# A nanobody against nucleoside 2-deoxyribosyltransferase

A leucine on one of the target's helices sits at the heart of this site, a greasy side chain with an aspartate one turn before it and a glutamate one turn after. The target is a nucleoside 2-deoxyribosyltransferase from the Terrabacteria group, and the binder is a nanobody.

Target sequence: MTRVFLSIKYHADERNRARIEAILSALEQNGFTAICIVRDVEQWGRIQFDANELMAHTFAAIDASDLVIVDLTEKGVGVGIEAGYAHAKRIPIVTLAQRGADISTTLQGISRDVIFYNEPGDLALLFAEMKGIKRRESKH

Starting nanobody: QLQLVESGGGLVQAGGSLRLSCTASGSASAFGWFRQGPGKEREFVAVINVDTGDTYYVDSVKGRFTISRDNAKNTLYLQMNSLKSEDTAVYYCAASIKDSDGPIYWGKGTRVTVSS

In silico complex, binder last:
């Protein structure tokens, strides 16, 4: 089963929690195993880590992933670091953005695909188009 | 402009079966079925990738519903077996075209009512 790391800006007031949950649900509905640091490691702020520990968890999660999905609807330094790390590790990257968002040329340059969406609920259909996006060694 | 027309909805008793069809006016990269139950938001049901034939389902319909496609007729099907009252909804056909900035295309829906 393809393991996917979702890189997305988190807001401490949880104002984009519904978007994060909808993206993760669409991935899981398409048969991906999704991991997201804010949901799965920080548990929406219930568990706090110092910066070293949080980044160690983040890189370990990316290392264990077959694909990194970056949502650039909102830009952030952390998203850029995670994408750069994934690129250096030769893990394929797909960039998402809500239609109308101004997305980074840098992220486009390291992404296998760019997918624009109107509503996060539409992503279940759009993720079905992601054929052939797996780690090379997952097939035996 | 891709047009999608659903058919095959109706009234069926719980435990029964029904087959929905969706005729597309052109090609797409993926097709899917969504549904909207009374008082609920529209939810994903099933999807098929046109090139690979891969299919995915929402957990509540796995083993009961089968999505399929007839390439020659540009027709999408949803075979619904072992129907439950919670399957009552308007069912929508949807399609997307890869590398298009265009919208997701939606049919107008076909109603399925499952009576107990």
């Amino acid at each position: 089963m393809t393991r996917v790391f979702l890189s997305i800006k988190y807001h401490a007031d949880e104002r984009n929690r519904a978007r994060i949950e909808a993206i993760l649900s669409a991935l899981e509905q398409n048969g991906f195993t999704a991991i997201c640091i804010v949901r799965d490691v920080e548990q929406w702020g219930r568990i706090q880590f110092d910066a070293n520990e949080l980044m160690a968890h983040t890189f370990a999660a990316i290392d264990a992933s077959d694909l990194v999905i970056v949502d650039l609807t909102e830009k952030g330094v952390g998203v850029g670091i995670e994408a750069g790390y994934a690129h250096a590790k030769r893990i394929p990257i797909v960039t998402l953005a809500q239609r109308g968002a101004d997305i980074s040329t840098t992220l486009q340059g390291i992404s296998r695909d760019v997918i624009f969406y109107n509503e996060p609920g539409d992503l279940a259909l759009l993720f079905a188009e992601m054929k052939g996006i797996k780690r090379r060694e997952s097939k035996h | 402009q891709l047009q999608l027309v659903e058919s095959g909805g109706g009234l069926v008793q719980a435990g029964g079966s029904l087959r929905l069809s969706c005729t597309a006016s052109g090609s797409a990269s993926a097709f899917g079925w969504f549904r909207q139950g009374p008082g609920k938001e529209r939810e994903f049901v099933a999807v098929i990738n046109v090139d690979t034939g891969d299919t995915y389902y929402v957990d509540s319909v796995k083993g009961r519903f089968t999505i399929s496609r007839d390439n020659a007729k540009n027709t999408l099907y949803l075979q619904m077996n072992s129907l439950k009252s919670e399957d009552t909804a308007v069912y929508y056909c949807a399609a997307s075209i890869k590398d298009s900035d265009g919208p997701i295309y939606w049919g107008k829906g076909t109603r399925v009512t499952v009576s107990s």

Every structure and outcome here comes from a computer prediction of the interface, with nothing measured in a lab. Numbering runs sequentially along each chain, without an antibody scheme.

That leucine is Leu125, and the nanobody starts with Phe34, Val47, Ser96 and Ile104 gathered around it. Each trial mutates the template, meaning the best nanobody so far, and only a variant that outranks the template replaces it.

## The Leu125 helix and its surroundings

Problem 1: What happens on changing serine 29 to methionine and isoleucine 104 to leucine?

Solution: Predicted binding is much weaker. In the template, Ser29 of the first binding loop, CDR1, rests on target Glu129, while Ile104 of the third, CDR3, fits against target Asp122, Leu125 and Leu126. The variant cannot be placed reliably. Leucine is about as greasy as isoleucine, so shape may matter, though the methionine could also be responsible.

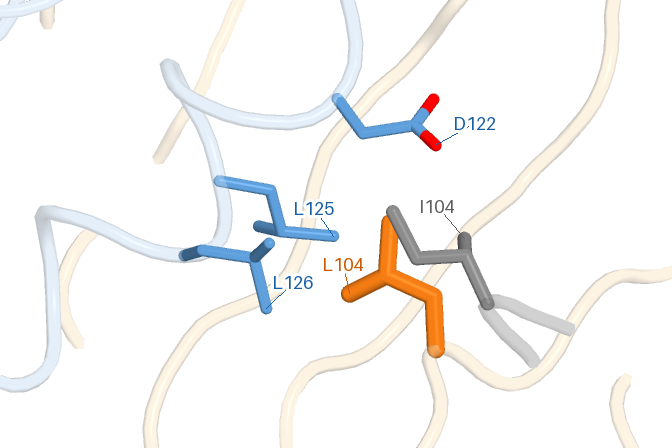
Isoleucine 104 to leucine, with the old side chain gray, the new one orange, and target Asp122, Leu125 and Leu126 blue. The close-ups each come from a single predicted structure, whose polar contacts are dashed; only those that persist from model to model count as bonds in the text.

Problem 2: How about aspartate 51 to threonine, isoleucine 97 to valine and isoleucine 104 to phenylalanine?

Solution: Predicted affinity falls sharply, and the binding position becomes uncertain. The template's Asp51 has no lasting target contact and its Ile97 only grazes target Glu129. That makes position 104 the main suspect, where a ring may fit the helix poorly.

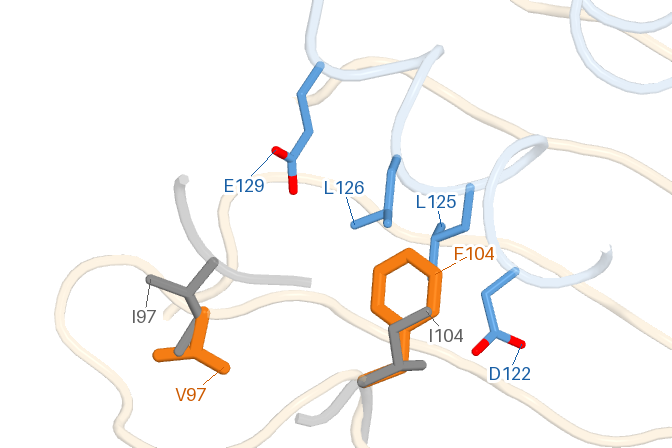
Isoleucine 104 to phenylalanine and isoleucine 97 to valine, overlaid on the template's pose beside target Asp122, Leu125, Leu126 and Glu129.

Problem 3: What does serine 96 to tryptophan do alone?

Solution: It makes predicted binding far weaker, leaving no dependable model of the complex. In the template's CDR3, Ser96 lies against target Leu125 and hydrogen-bonds to Glu129. Tryptophan removes the hydroxyl and probably brings too much bulk for this spot.

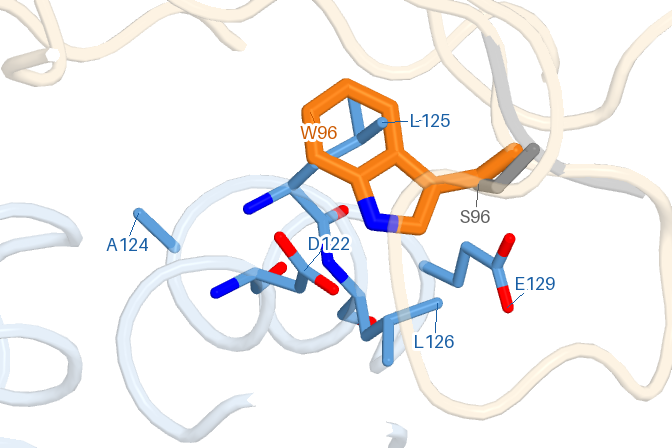
Serine 96 to tryptophan, overlaid on the template's pose beside target Asp122, Ala124, Leu125, Leu126 and Glu129.

Problem 4: What follows from glycine 32 to histidine with tyrosine 56 to histidine?

Solution: Predicted affinity drops steeply. The template's Gly32 skims target Leu125, and its Tyr56, just past CDR2, leans on target Asn30 and Gly31. The new contacts cannot be trusted. A ring replacing glycine might crowd the interface, but this trial cannot separate the two mutations.

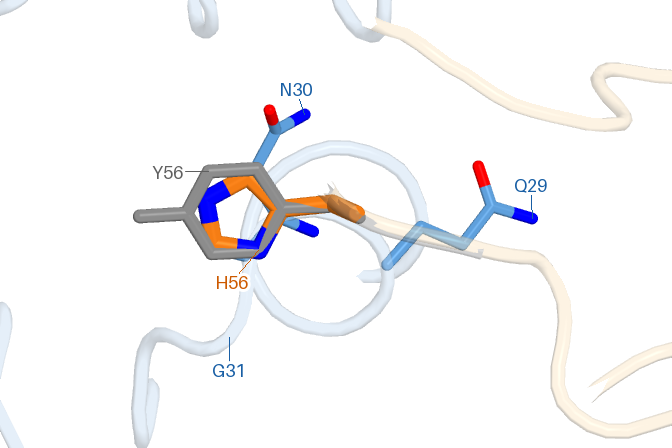
Tyrosine 56 to histidine, overlaid on the template's pose near target Gln29, Asn30 and Gly31.

Problem 5: Where do alanine 30 to threonine, serine 96 to threonine and isoleucine 104 to leucine lead?

Solution: To much weaker predicted binding, with no clear docking arrangement. All three original residues meet target Leu125, Ala30 only lightly. The loss of Ile104 again accompanies a collapse, although two branched threonines could also disturb the fit.

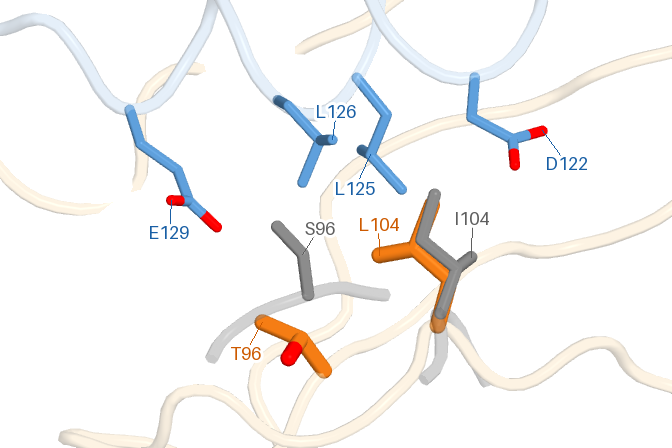
Isoleucine 104 to leucine and serine 96 to threonine, overlaid on the template's pose by target Asp122, Leu125, Leu126 and Glu129.

## CDR3 and the edges of the site

Problem 6: What comes of serine 96 to threonine with aspartate 101 to asparagine?

Solution: Predicted affinity is about level, so the template stays. Thr96 still meets target Leu125 but loses the hydrogen bond to Glu129. Asn101 keeps its backbone bond to target Arg99, adds another hydrogen bond to it and rests on target Phe116, while binder Ser100 gains a bond to the backbone of target Val114. The gains and the loss may cancel.

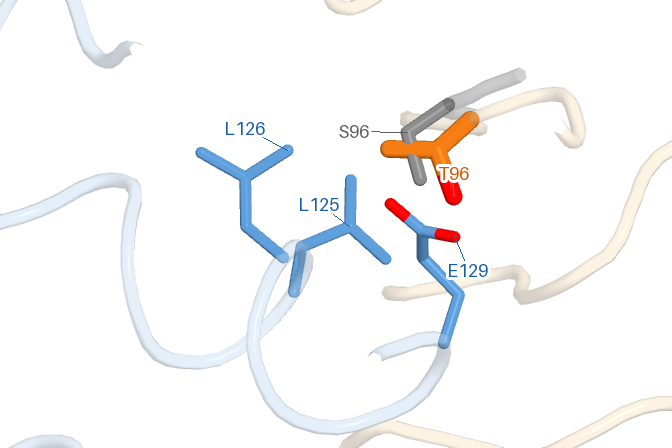
Serine 96 to threonine beside target Leu125, Leu126 and Glu129.

Problem 7: How does proline 103 to isoleucine fare?

Solution: Predicted binding is stronger, and this variant becomes the template. Pro103 has no consistent target contact and Ile103 merely brushes target Arg99, so contacts explain little. Removing proline's backbone constraint may let CDR3 settle more comfortably.

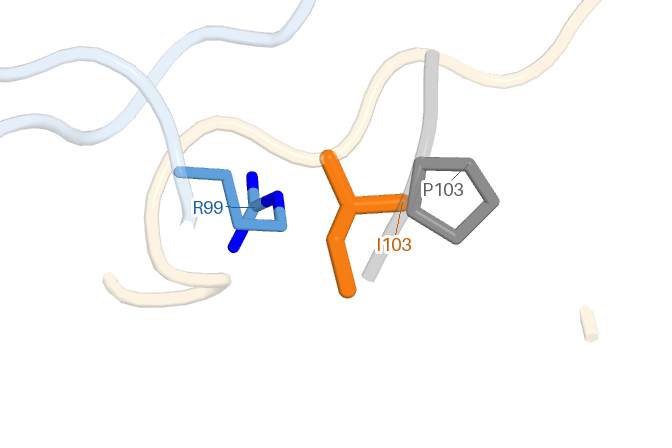
Proline 103 to isoleucine near target Arg99.

Problem 8: What about alanine 94 to leucine and isoleucine 97 to leucine?

Solution: Predicted affinity falls a long way, and the nanobody finds no convincing placement. Its original Ala94 and Ile97 make only glancing contact with target Leu125 and Glu129, respectively. Such light contacts do not explain the loss, though extra bulk at the base of CDR3 might distort the loop.

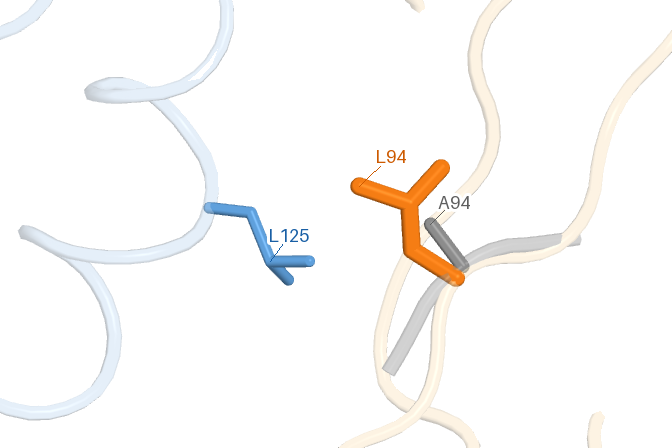
Alanine 94 to leucine, overlaid on the template's pose next to target Leu125.

Problem 9: What is the effect of alanine 95 to arginine with aspartate 101 to glutamate?

Solution: Predicted binding weakens. Position 95 still grazes target Leu125, and position 101 keeps its backbone bond to target Arg99. Elsewhere, however, binder Arg42 loses its salt bridge with target Asp122, suggesting that the longer side chains shift the fit indirectly.

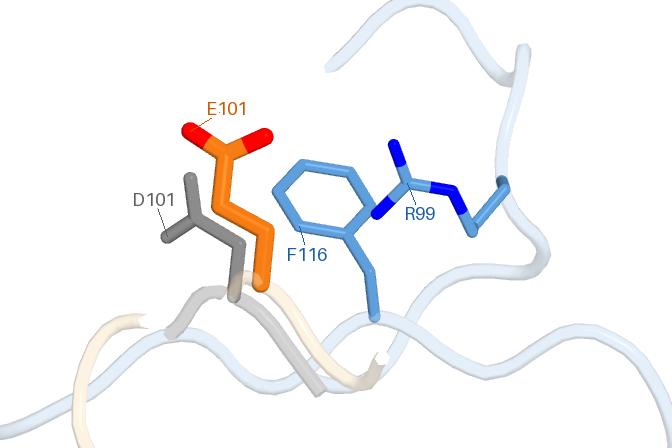
Aspartate 101 to glutamate beside target Arg99 and Phe116.

Problem 10: How do asparagine 49 to glycine, aspartate 54 to threonine and isoleucine 103 to leucine combine?

Solution: Predicted affinity falls. In CDR2, Asn49 hydrogen-bonds to the backbone of target Ala128 and lies against Lys131, whereas glycine manages only a faint contact with target Glu129. Position 54 loses its light touch on Lys131, and Leu103 brushes target Arg99 as before. The missing asparagine amide seems the likeliest cause.

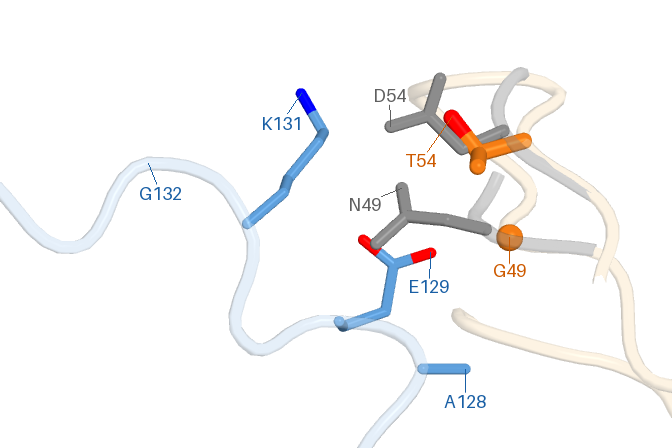
Asparagine 49 to glycine and aspartate 54 to threonine near target Ala128, Glu129, Lys131 and Gly132.

Problem 11: What results from serine 96 to alanine and aspartate 101 to glycine?

Solution: Predicted affinity rises, and both mutations enter the template. Ala96 stays against target Leu125 but gives up the bond to Glu129. Gly101 trades the bond to target Arg99 for a backbone-to-backbone hydrogen bond with Phe116, on a target strand, and binder Trp106 now meets target Asp122. Glycine's flexibility may help the loop reach that strand, though neither mutation is tested alone.

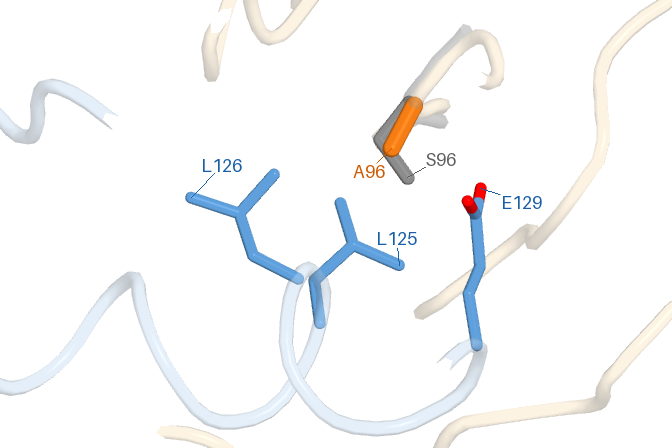
Serine 96 to alanine beside target Leu125, Leu126 and Glu129.

## The target's Asn30 rim and central helix

Problem 12: What happens with phenylalanine 31 to methionine, tyrosine 56 to histidine and alanine 96 to serine?

Solution: Predicted binding strengthens, and all three carry forward. His56 keeps tyrosine's contacts with target Gln29 and Asn30, lets go of Gly31 and adds a hydrogen bond to the Asn30 backbone. Ser96 regains its bond to target Glu129, while binder Met31 skims Leu125 as phenylalanine does. Either bond could contribute. Since histidine is acceptable at 56, the loss in trial 4 more likely stems from position 32.

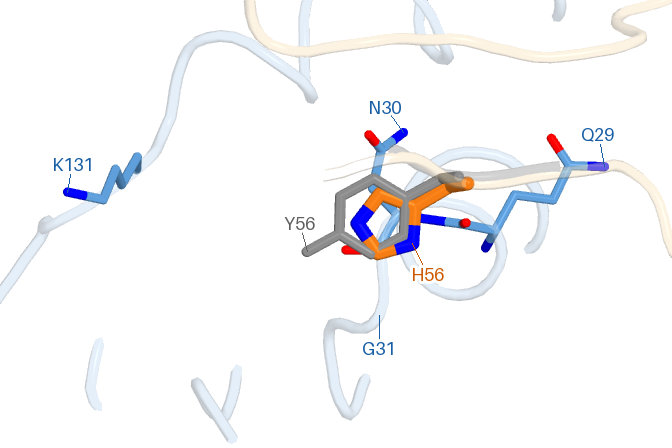
Tyrosine 56 to histidine among target Gln29, Asn30, Gly31 and Lys131.

Problem 13: How do methionine 31 to leucine and histidine 56 to leucine fare?

Solution: Predicted binding is far weaker. Leu56 still covers target Gln29 and Asn30, but its hydrocarbon side chain cannot make the hydrogen bond. Leu31 keeps a slight contact with target Leu125, and binder Trp106 comes away from target Asp122. Both losses plausibly count.

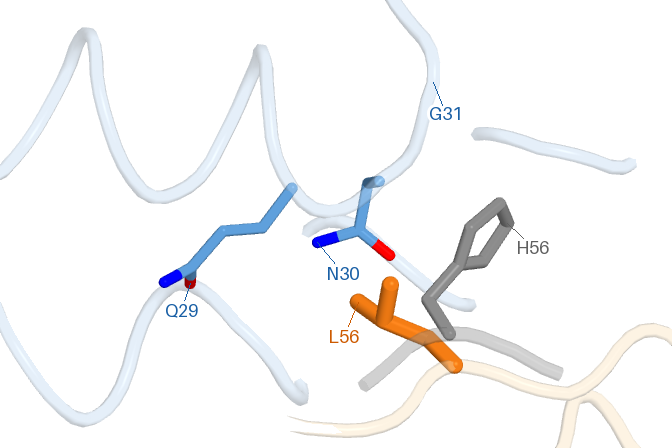
Histidine 56 to leucine beside target Gln29, Asn30 and Gly31.

Problem 14: What if serine 96 to tryptophan comes with aspartate 99 to lysine?

Solution: Predicted affinity plunges. Trp96 spreads over target Ile115, Leu125, Leu126 and Glu129 but lacks serine's hydrogen bond. Lys99 finds no stable partner, though it removes a negative charge near target Asp113, and binder Lys98 gains salt bridges to Asp113 and Glu129. These mostly attractive contacts do not account for the result, but trial 3 points to the tryptophan.

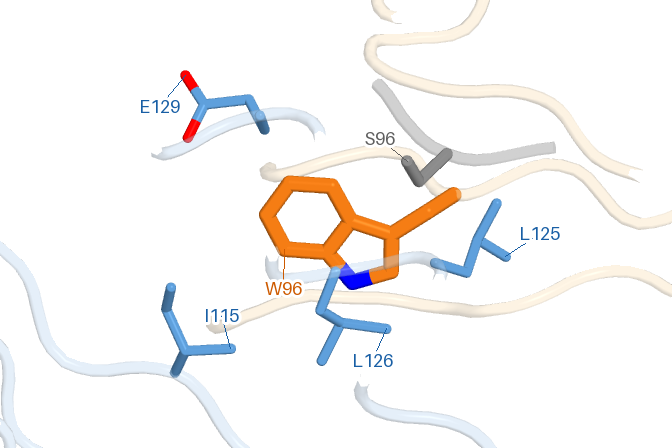
Serine 96 to tryptophan against target Ile115, Leu125, Leu126 and Glu129.

Problem 15: What does histidine 56 to threonine do by itself?

Solution: Predicted binding is weaker. Thr56 remains against target Gln29 and Asn30, but hydrogen-bonds to target Lys131 in place of the Asn30 backbone. With only one mutation involved, histidine is clearly the preferred residue of the two, perhaps because its ring reaches that backbone.

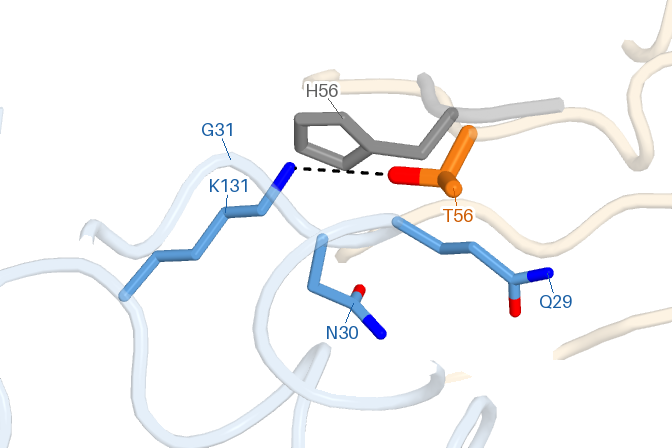
Histidine 56 to threonine near target Gln29, Asn30, Gly31 and Lys131.

## Across the site to the Phe116 strand

Problem 16: What follows from threonine 52 to serine, histidine 56 to tyrosine and glycine 101 to asparagine?

Solution: Predicted affinity declines. Ser52 loses threonine's contact with target Lys131. Tyr56 covers more of the target but, like Thr56, bonds to Lys131 instead of the Asn30 backbone. Asn101 only skims target Arg99 and the strand, losing the backbone bond to Phe116. These losses apparently outweigh any relief from binder Asp99 moving away from target Asp113.

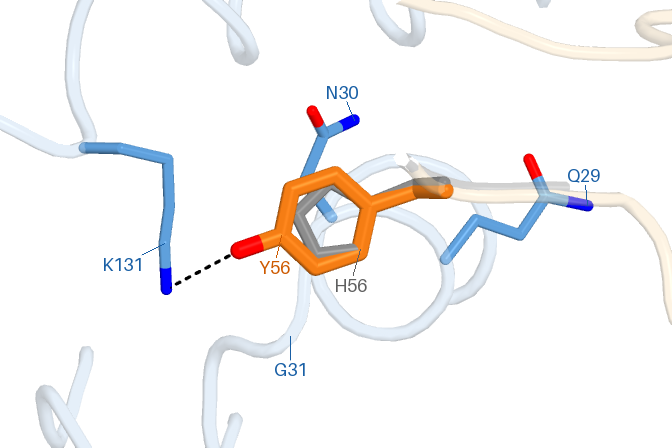
Histidine 56 to tyrosine among target Gln29, Asn30, Gly31 and Lys131.

Problem 17: How about methionine 31 to lysine, valine 47 to methionine and isoleucine 104 to glycine?

Solution: Predicted binding becomes much weaker, and no credible complex emerges. The template's Val47 sits on target Leu125 and Ala128, with its Met31 lightly touching Leu125. The variant lengthens the first, puts a charge on the second and deletes the Ile104 side chain that covers target Asp122, Leu125 and Leu126. Any of these could spoil the hydrophobic center.

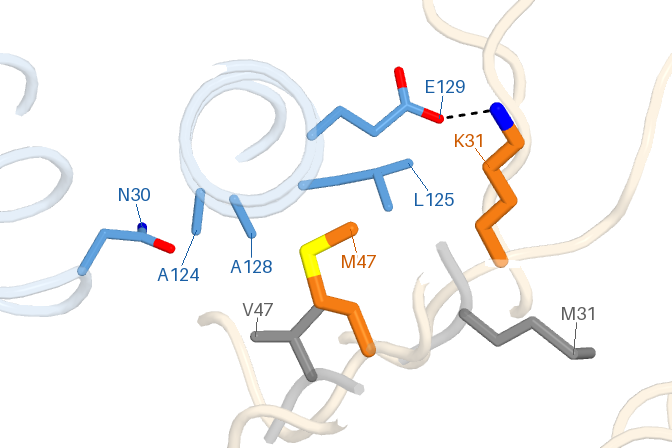
Valine 47 to methionine and methionine 31 to lysine, overlaid on the template's pose near target Asn30, Ala124, Leu125, Ala128 and Glu129.

Problem 18: What comes of serine 29 to asparagine and glycine 101 to tyrosine?

Solution: Predicted affinity is essentially unchanged, and the template stands. Binder Asn29 rests on target Glu129 just as serine does. Tyr101 preserves the backbone pairing with target Phe116, adding a backbone bond to target Arg99 and contact with Val114. The pairing therefore seems to matter more than side chain size.

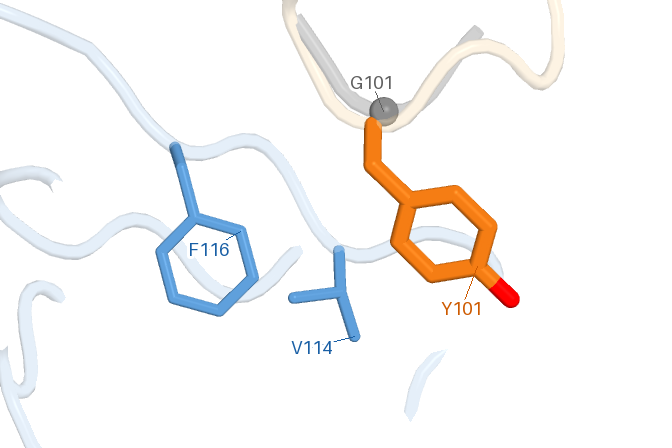
Glycine 101 to tyrosine beside target Val114 and Phe116.

## The whole interface

The best design is the template from trial 12, with far stronger predicted binding than the start and a confidently modelled interface. It carries phenylalanine 31 to methionine, tyrosine 56 to histidine, aspartate 101 to glycine and proline 103 to isoleucine.

Final nanobody: QLQLVESGGGLVQAGGSLRLSCTASGSASAMGWFRQGPGKEREFVAVINVDTGDTHYVDSVKGRFTISRDNAKNTLYLQMNSLKSEDTAVYYCAASIKDSGGIIYWGKGTRVTVSS

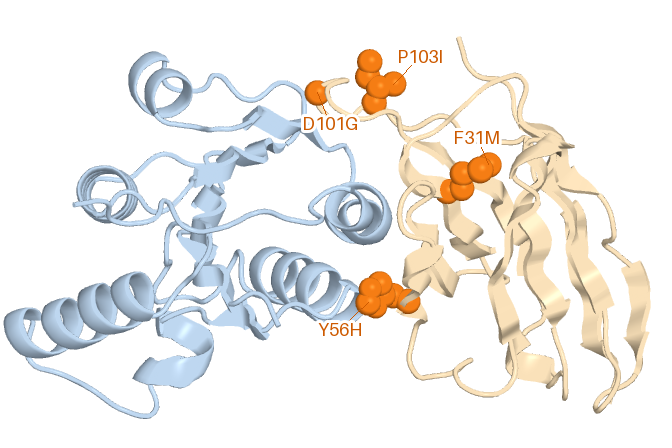
The final complex, with the target pale blue, the nanobody pale orange and side chains that differ from the start as orange spheres.

The predictions favor a snug hydrophobic cover for the target's Leu125 helix, built from binder Phe34, Phe44, Val47 and Ile104, with Trp106 and the Arg42 salt bridge holding target Asp122. Binder position 96 is best kept small, and serine also offers a hydrogen bond to target Glu129. At 103, isoleucine is preferred to proline.

Around that center, they favor hydrogen bonds to the target's backbone: from binder Asn49 to Ala128, from His56 to Asn30, and from the main chain at 101 to Phe116, which glycine and tyrosine both allow.

They disfavor tryptophan at 96 and threonine in place of His56. Replacing Ile104, removing the Asn49 side chain, putting leucine at 56 and enlarging binder Gly32 or Ala94 also look risky, although those mutations appear only in combination with others.